The target is the sporulation initiation factor Spo0A C-terminal domain-containing protein from Eubacteriales.

Target sequence: MNNITLALQGIGVPAHVVGYEYLKSALSICMDNPKAVYSMTTGLYPAIAKTHGTTPSKVERGIRHAIEICWDRCDISTLASTFGPIVGAREKRPANSEFIAALAEQLRMEADANAN

Starting minibinder: SFKEEFIKEFKEQIKILKKNLKEQWPDDPIDDEDAANFLRDDPGFFAKVVKDFAKKEGLKFSDEEIAQKMKEYLEINQEDDDIVEAAVEVVTR

Structure prediction before any mutation:
């Protein structure tokens, strides 16, 4: 159904935190434009802020908080299968851009596989 | 020195970013620590500063060198580190 929603739920991003909605927007943007992760402060955060009627610093904070929650709670095998053995094995949460880029890439690969 | 000049330029670009964000988003409480948190994981900002600084100094970094430096900048875990020191480390190695 909604592959972004399924991916976030599958790794344990809680649907009730504001960062969940920000991450959905971030992933949608980055699936269409992989380079968006290289313009976090001047592009991605402001764009999400406009969409959600908030500010760039609140977007950054909300995403960071959502990632912290899922990184603390999700089992290691799920993180390794989603983010690979290096990023997924880290105890410290990845940077917002690392998380978004990796998850967006996996979603693009799954979309390409399903379309063929 | 090159290192001191890069530090000065990187800090100035952070101030410009902070000013522009406050002008565009006047209700956003962005202080120096918020700006640092933003930039810790923004390799594109880092790359732009490196390119602009290199141009001022009469230096050339190839697109491949810039791409590698962006990757290295992002790979540094900076939650407890100074982003200016991290950027200097990547540029000077």
């Amino acid at each position: 159904m909604n592959n972004i929603t399924l991916a976030l739920q599958g790794i344990g991003v809680p649907a009730h935190v504001v960062g969940y909605e920000y991450l959905k927007s971030a992933l949608s943007i980055c699936m269409d434009n992989p380079k968006a992760v290289y313009s976090m402060t001047t592009g991605l955060y402001p764009a999400i802020a406009k969409t959600h009627g908030t500010t760039p610093s609140k977007v950054e904070r909300g995403i960071r908080h959502a990632i912290e929650i899922c990184w603390d709670r999700c089992d290691i095998s799920t993180l390794a299968s989603t983010f690979g053995p290096i990023v997924g094995a880290r105890e410290k949460r990845p940077a917002n851009s690392e998380f978004i880029a990796a998850l967006a890439e996996q979603l693009r690969m799954e979309a390409d596989a399903n379309a063929n | 020195s090159f290192k001191e000049e890069f530090i000065k330029e990187f800090k100035e670009q952070i101030k410009i970013l902070k000013k522009n964000l406050k002008e565009q988003w006047p209700d956003d409480p962005i202080d120096d620590e918020d700006a640092a948190n933003f930039l810790r994981d923004d390799p594109g900002f880092f790359a732009k500063v490196v390119k602009d600084f290199a141009k001022k100094e009469g230096l050339k970094f190839s697109d491949e060198e810039i791409a590698q430096k962006m990757k290295e900048y992002l790979e540094i875990n900076q939650e407890d580190d100074d982003i200016v020191e991290a950027a200097v480390e990547v540029v000077t190695r």

Nothing here is measured in a lab: every structure and every effect is a computed prediction.

## W25V/D41N/D42L

Does W25V/D41N/D42L favour predicted binding or disfavour it? It disfavours it heavily, so the starting design remains the parent sequence, the one each mutant is built from and compared with. Binder W25 normally rests on target P46, A49 and P56, while binder D41 and D42 hydrogen-bond to the target backbone at N96, S97 and T41. The mutant has no reliable pose, and no single replacement can be blamed.

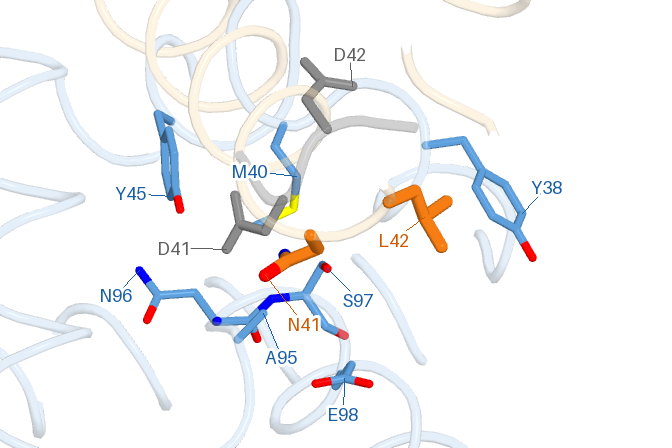
D41N/D42L overlaid on the earlier pose near target M40, N96 and S97, with old side chains gray, new ones orange and target residues blue. Dashes in these pictures mark polar contacts in a single prediction; the discussion ignores those that don't recur across predictions.

## D28L

What does D28L do to predicted affinity? It reduces it. Binder D28 hydrogen-bonds from a loop to target T55 and S57, including the backbone of S57. Leucine is similar in size but cannot make those bonds, which probably explains why this mutant finds no convincing fit.

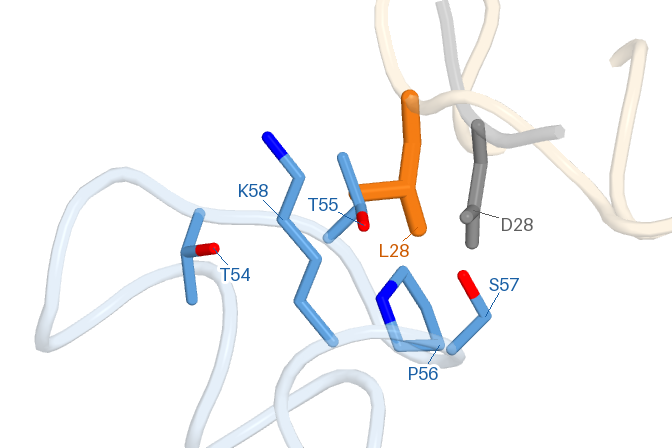
D28L overlaid on the earlier pose beside target T55, P56 and S57.

## D28T/F38S

Does D28T/F38S make this a weaker binder? Yes, it is predicted to be weaker. Binder T28 touches target P56 without the aspartate's hydrogen bonds. Binder S38 meets only target Y45, whereas phenylalanine spanned T41, P56, S57 and E60. Binder W25 also slips off target P56, suggesting a shifted fit.

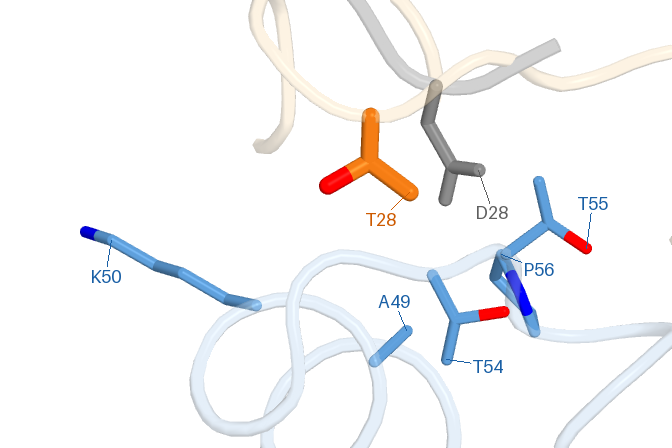
D28T near target T55 and P56, with the old binder overlaid on the new pose.

## W25H/N37G

Does W25H/N37G leave modelled binding better or worse than the parent sequence's? Far worse, with no dependable pose. Histidine offers target P46, A49 and P56 a smaller, more polar ring. Binder N37 only grazes target E60 and R64, but glycine could loosen the binder's second helix. Either replacement might be responsible.

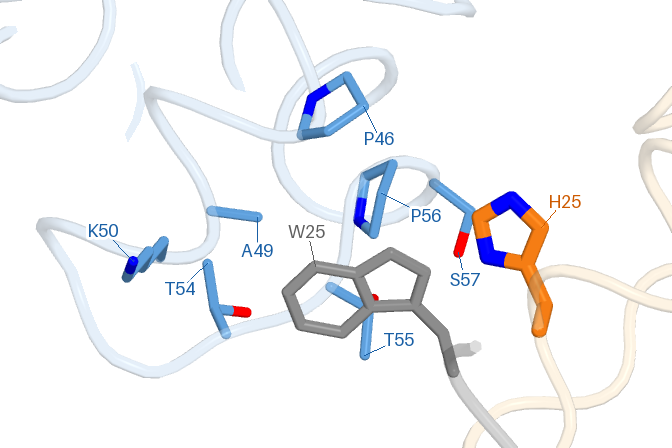
W25H beside target P46, A49 and P56.

## N77M

Is predicted binding up, down or flat after N77M? Flat, so the replacement is not kept. Binder N77, in the fourth helix, has no lasting contact with the target, and methionine merely brushes target K92. It apparently buries too little surface to matter.

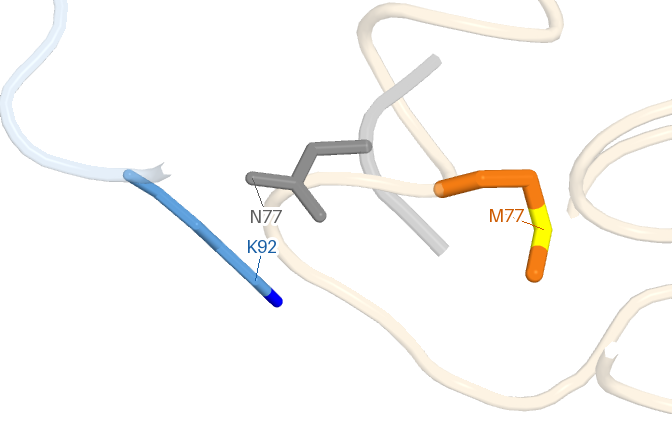
N77M beside target K92.

## P29I/D34G/L74H

Does P29I/D34G/L74H make the design bind better? No, it is predicted to bind worse, and its placement becomes uncertain. The replacements remove binder D34's salt bridge to target R61, put a polar ring where binder L74 leaned on target E98, and take a stiffening proline out of a loop. Their effects cannot be separated here.

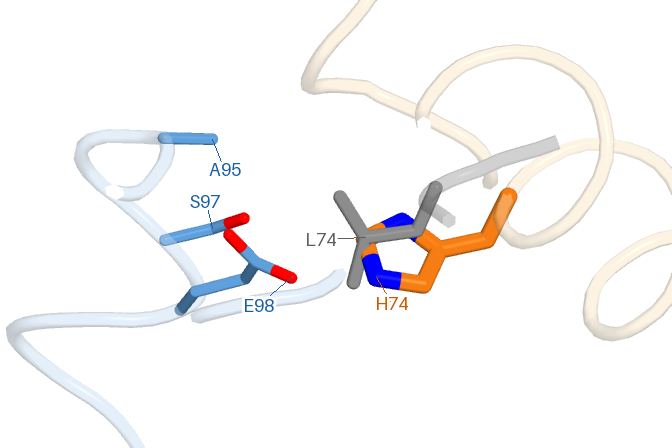
L74H near target A95, S97 and E98.

## D34A

Does D34A favour modelled binding or disfavour it? Neither, it seems, and the parent sequence stays. Alanine gives up the salt bridge to target R61 and hardly reaches that residue, while binder L21, P29 and F38 pick up contacts. Either these compensate, or the bridge is worth little, as is common for charge pairs exposed to water.

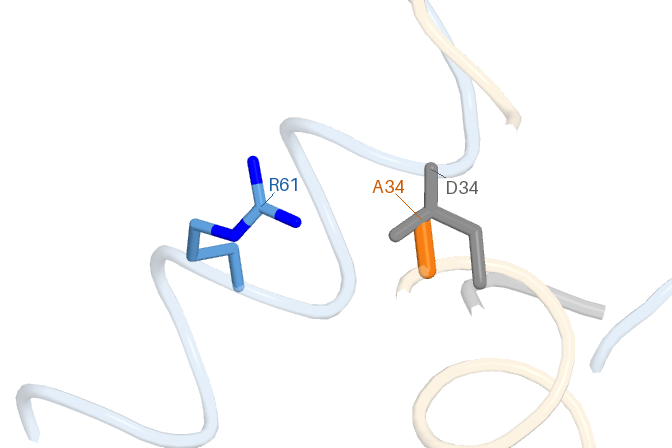
D34A beside target R61.

## L17F/P29V/E79D

What does L17F/P29V/E79D do to expected affinity? It leaves it about where it was. Binder F17 sits more firmly against target T41 than leucine did, binder V29 skims target S57 and R61 just as proline did, and binder D79 gains a salt bridge to target K92. The added contacts bring no net benefit, and none of the replacements is kept.

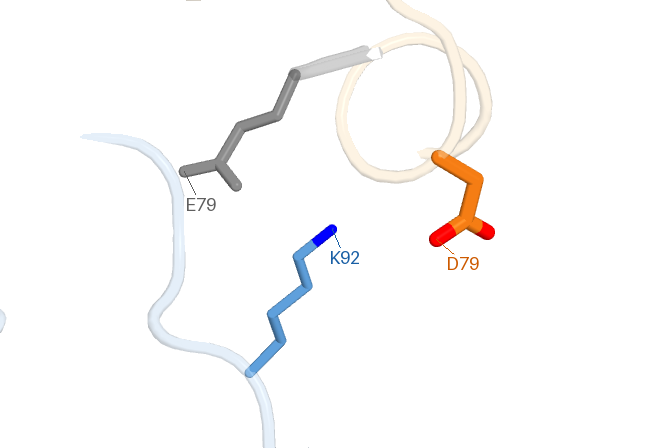
E79D beside target K92, with the old binder overlaid on the new pose.

## F38T

Does F38T weaken the binder? No, the two are predicted to be about equivalent. The phenylalanine covers target T41, P56, S57 and E60, whereas threonine reaches T41 and Y45. A large ring therefore seems dispensable here despite its broad footprint, though the parent sequence keeps it.

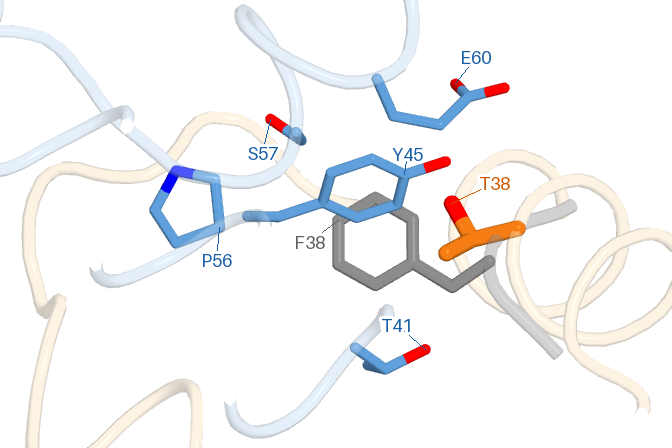
F38T among target T41, Y45, P56, S57 and E60.

## D41S

Is predicted binding better or worse with D41S? Better, and this mutant becomes the parent sequence. The aspartate's side chain bonded to the target backbone at N96 and S97. Serine instead hydrogen-bonds to target Y45, while still touching N96 and keeping its own backbone bond to S97. A small, neutral hydroxyl may suit this spot because it costs less to bury than a charge.

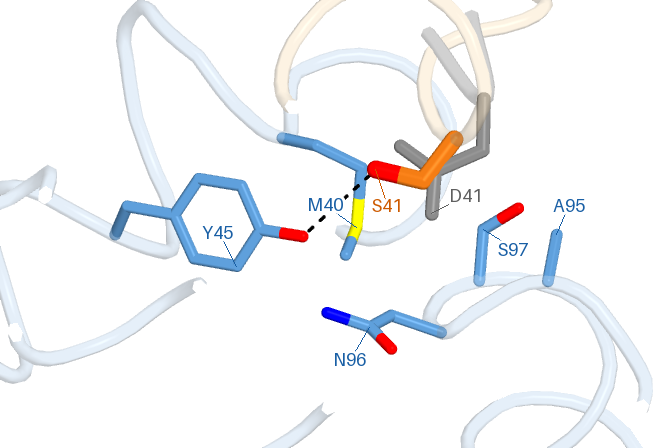
D41S among target Y45, N96 and S97.

## R40Y/I76A

Up, down or flat: where does computed binding go after R40Y/I76A? Sharply down. Binder Y40 settles against target A95, which arginine scarcely reached, and binder position 76 makes no steady contact before or after. The contacts do not explain the drop.

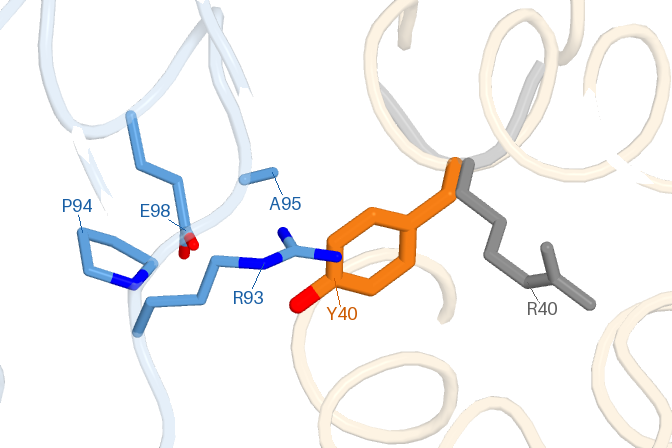
R40Y near target R93, P94 and A95.

## D80I

Does D80I improve predicted binding? No, it makes it far worse, leaving no trustworthy pose. Binder D80 lies in a loop with no stable target contact, so there is no lost interaction to point to, and the cause is unclear.

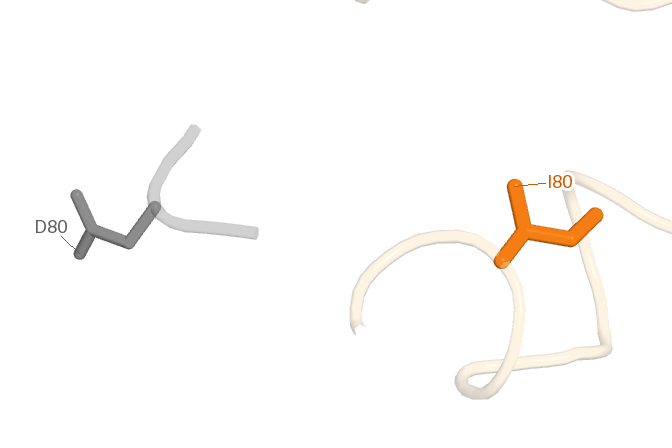
D80I overlaid on the earlier pose, with no target residue close enough to draw.

## R40Y/M70Y/D80I

Does R40Y/M70Y/D80I favour binding or disfavour it? The prediction favours it, and all three replacements enter the parent sequence. Binder Y40 rests on target A95, binder Y70 trades methionine's contact with target Y38 for a hydrogen bond to target S97, and binder I80 grazes target K92.

It is tempting to credit M70Y, since the other two appeared in much poorer mutants, but it is never tried alone. What D80I does show is that a replacement harmful by itself can belong to a successful combination.

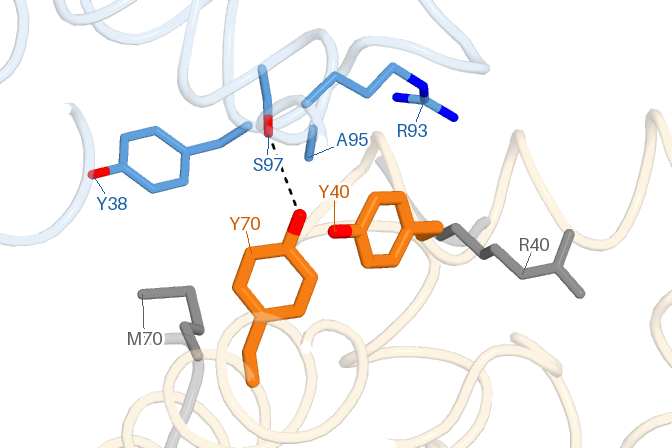
M70Y and R40Y near target Y38, A95 and S97.

## I30V/D42M/F45E

What happens to modelled affinity with I30V/D42M/F45E? It falls steeply, and no clear pose remains. Methionine cannot reproduce binder D42's hydrogen bonds to target M40 and T41, a plausible cause. However, the mutant also trims binder I30, which touches target S57, and puts a charge in place of the hydrophobic F45 in the binder's third helix.

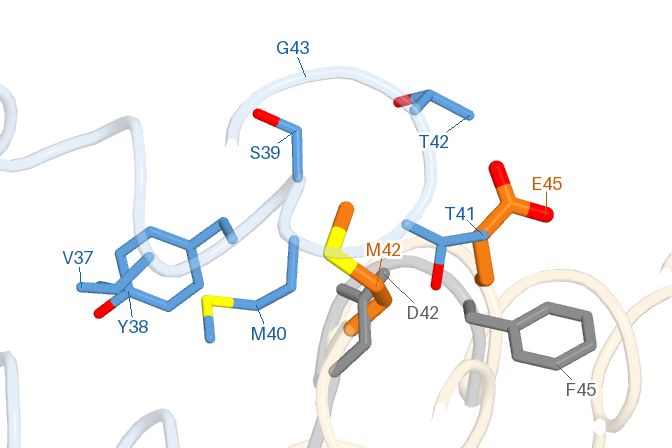
D42M/F45E overlaid on the earlier pose near target S39, M40 and T41.

## W25F/Y73F

Is the W25F/Y73F mutant a weaker binder? It is predicted to be stronger, in fact, and both replacements are kept. Binder F25 holds on to target P46, A49 and P56, though not the tryptophan's contacts with K50 and T55. Binder position 73 stays off the interface, and binder E33 gains a salt bridge to target R64. A compact, nonpolar ring may suit the proline and alanine patch, but Y73F could contribute indirectly.

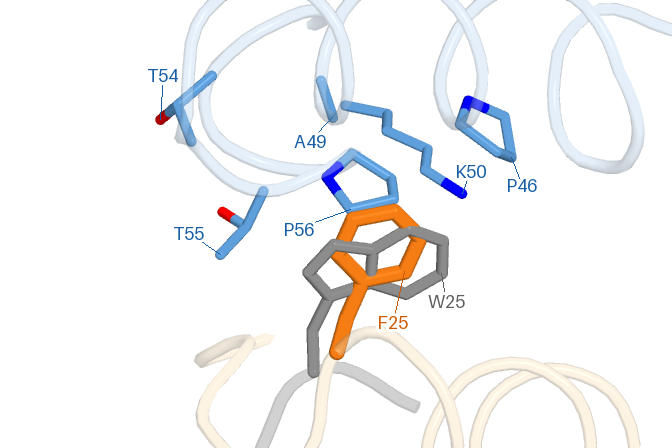
W25F beside target P46, A49 and P56.

## D28E/N37T/L74P

Does D28E/N37T/L74P leave expected binding better or worse? Much worse, without a credible pose. Glutamate may be too long for binder D28's bonds to target T55 and S57. Threonine may miss the hydrogen bonds that binder N37 now makes to target R64 and R93. Proline probably distorts the helix where binder L74 meets target A95 and E98.

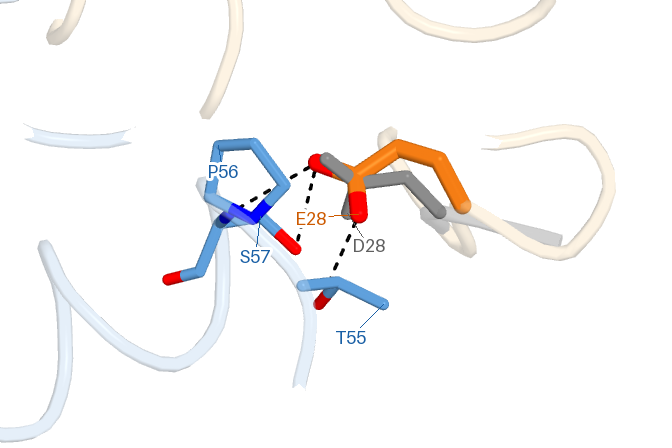
D28E beside target T55, P56 and S57.

## Y40F/I76A

Is predicted binding up, down or flat after Y40F/I76A? Up, making this the parent sequence. Binder F40 lies against target A95 as tyrosine did, so the hydroxyl looks unnecessary. Binder position 76 still has no steady contact, while nearby Q78 gains a hydrogen bond to the backbone of target E91. Neither replacement is isolated, and I76A's earlier showing suggests that context matters.

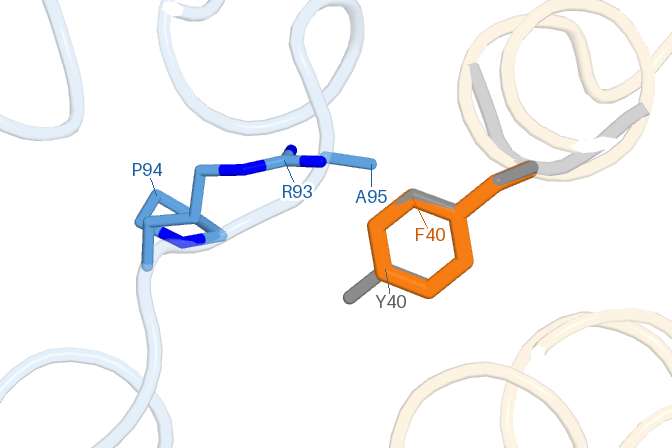
Y40F near target R93, P94 and A95.

## L21P/P29K

Does L21P/P29K make the design bind better? No, modelled binding is far worse, and the binder cannot be placed reliably. Binder L21 touches target P56 from the first helix, which proline probably disrupts. Replacing binder P29 may also unsettle its backbone hydrogen bond to target R61, although an earlier mutant tolerated valine there.

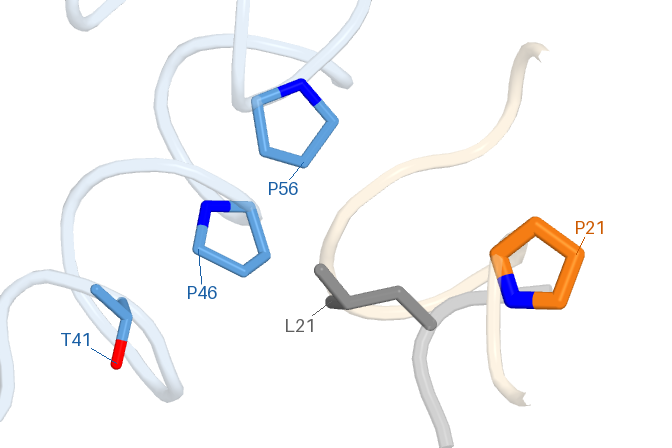
L21P overlaid on the earlier pose near target T41, P46 and P56.

## What this target wants

The best design is the Y40F/I76A mutant. It carries W25F/R40F/D41S/M70Y/Y73F/I76A/D80I relative to the start and is predicted to bind far better.

Final sequence: SFKEEFIKEFKEQIKILKKNLKEQFPDDPIDDEDAANFLFSDPGFFAKVVKDFAKKEGLKFSDEEIAQKYKEFLEANQEIDDIVEAAVEVVTR

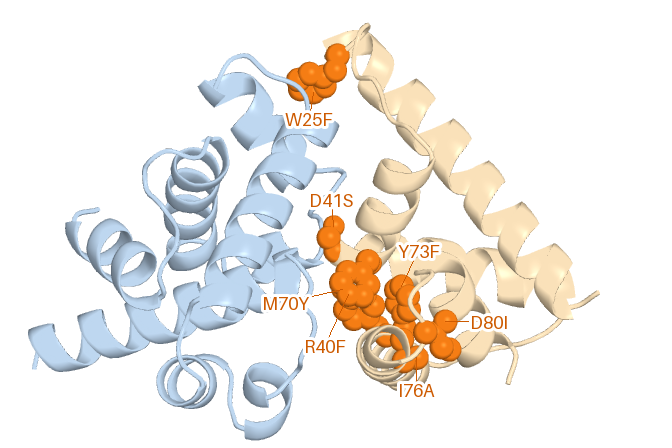
The final complex, with the target pale blue, the binder pale orange and side chains that differ from the start as orange spheres.

The predictions favour short, polar side chains at the binder's hydrogen-bonding positions: D28 for target T55 and S57, D42 for target M40 and T41, and a neutral S41 for target Y45. Single replacements support the choices at 28 and 41, while the case for D42 rests on its contacts and on combined mutants.

Around these, they favour aromatic rings, although each arrived with other replacements. Binder F25 covers target P46, A49 and P56, binder F40 lies on target A95, and binder Y70 hydrogen-bonds to target S97. The best design also keeps a polar N37 facing target R64 and R93, and leucines at 21 and 74 against target P56 and A95 respectively.

Binder positions 34 and 38 look more forgiving, accepting alanine and threonine respectively in the starting design, and an extra salt bridge does not guarantee a gain. The predictions argue against hydrophobic replacements for the binder's aspartates at 28 and 42 and, on the evidence of combined mutants, against small or polar residues at 25 and proline or glycine within the contacting helices.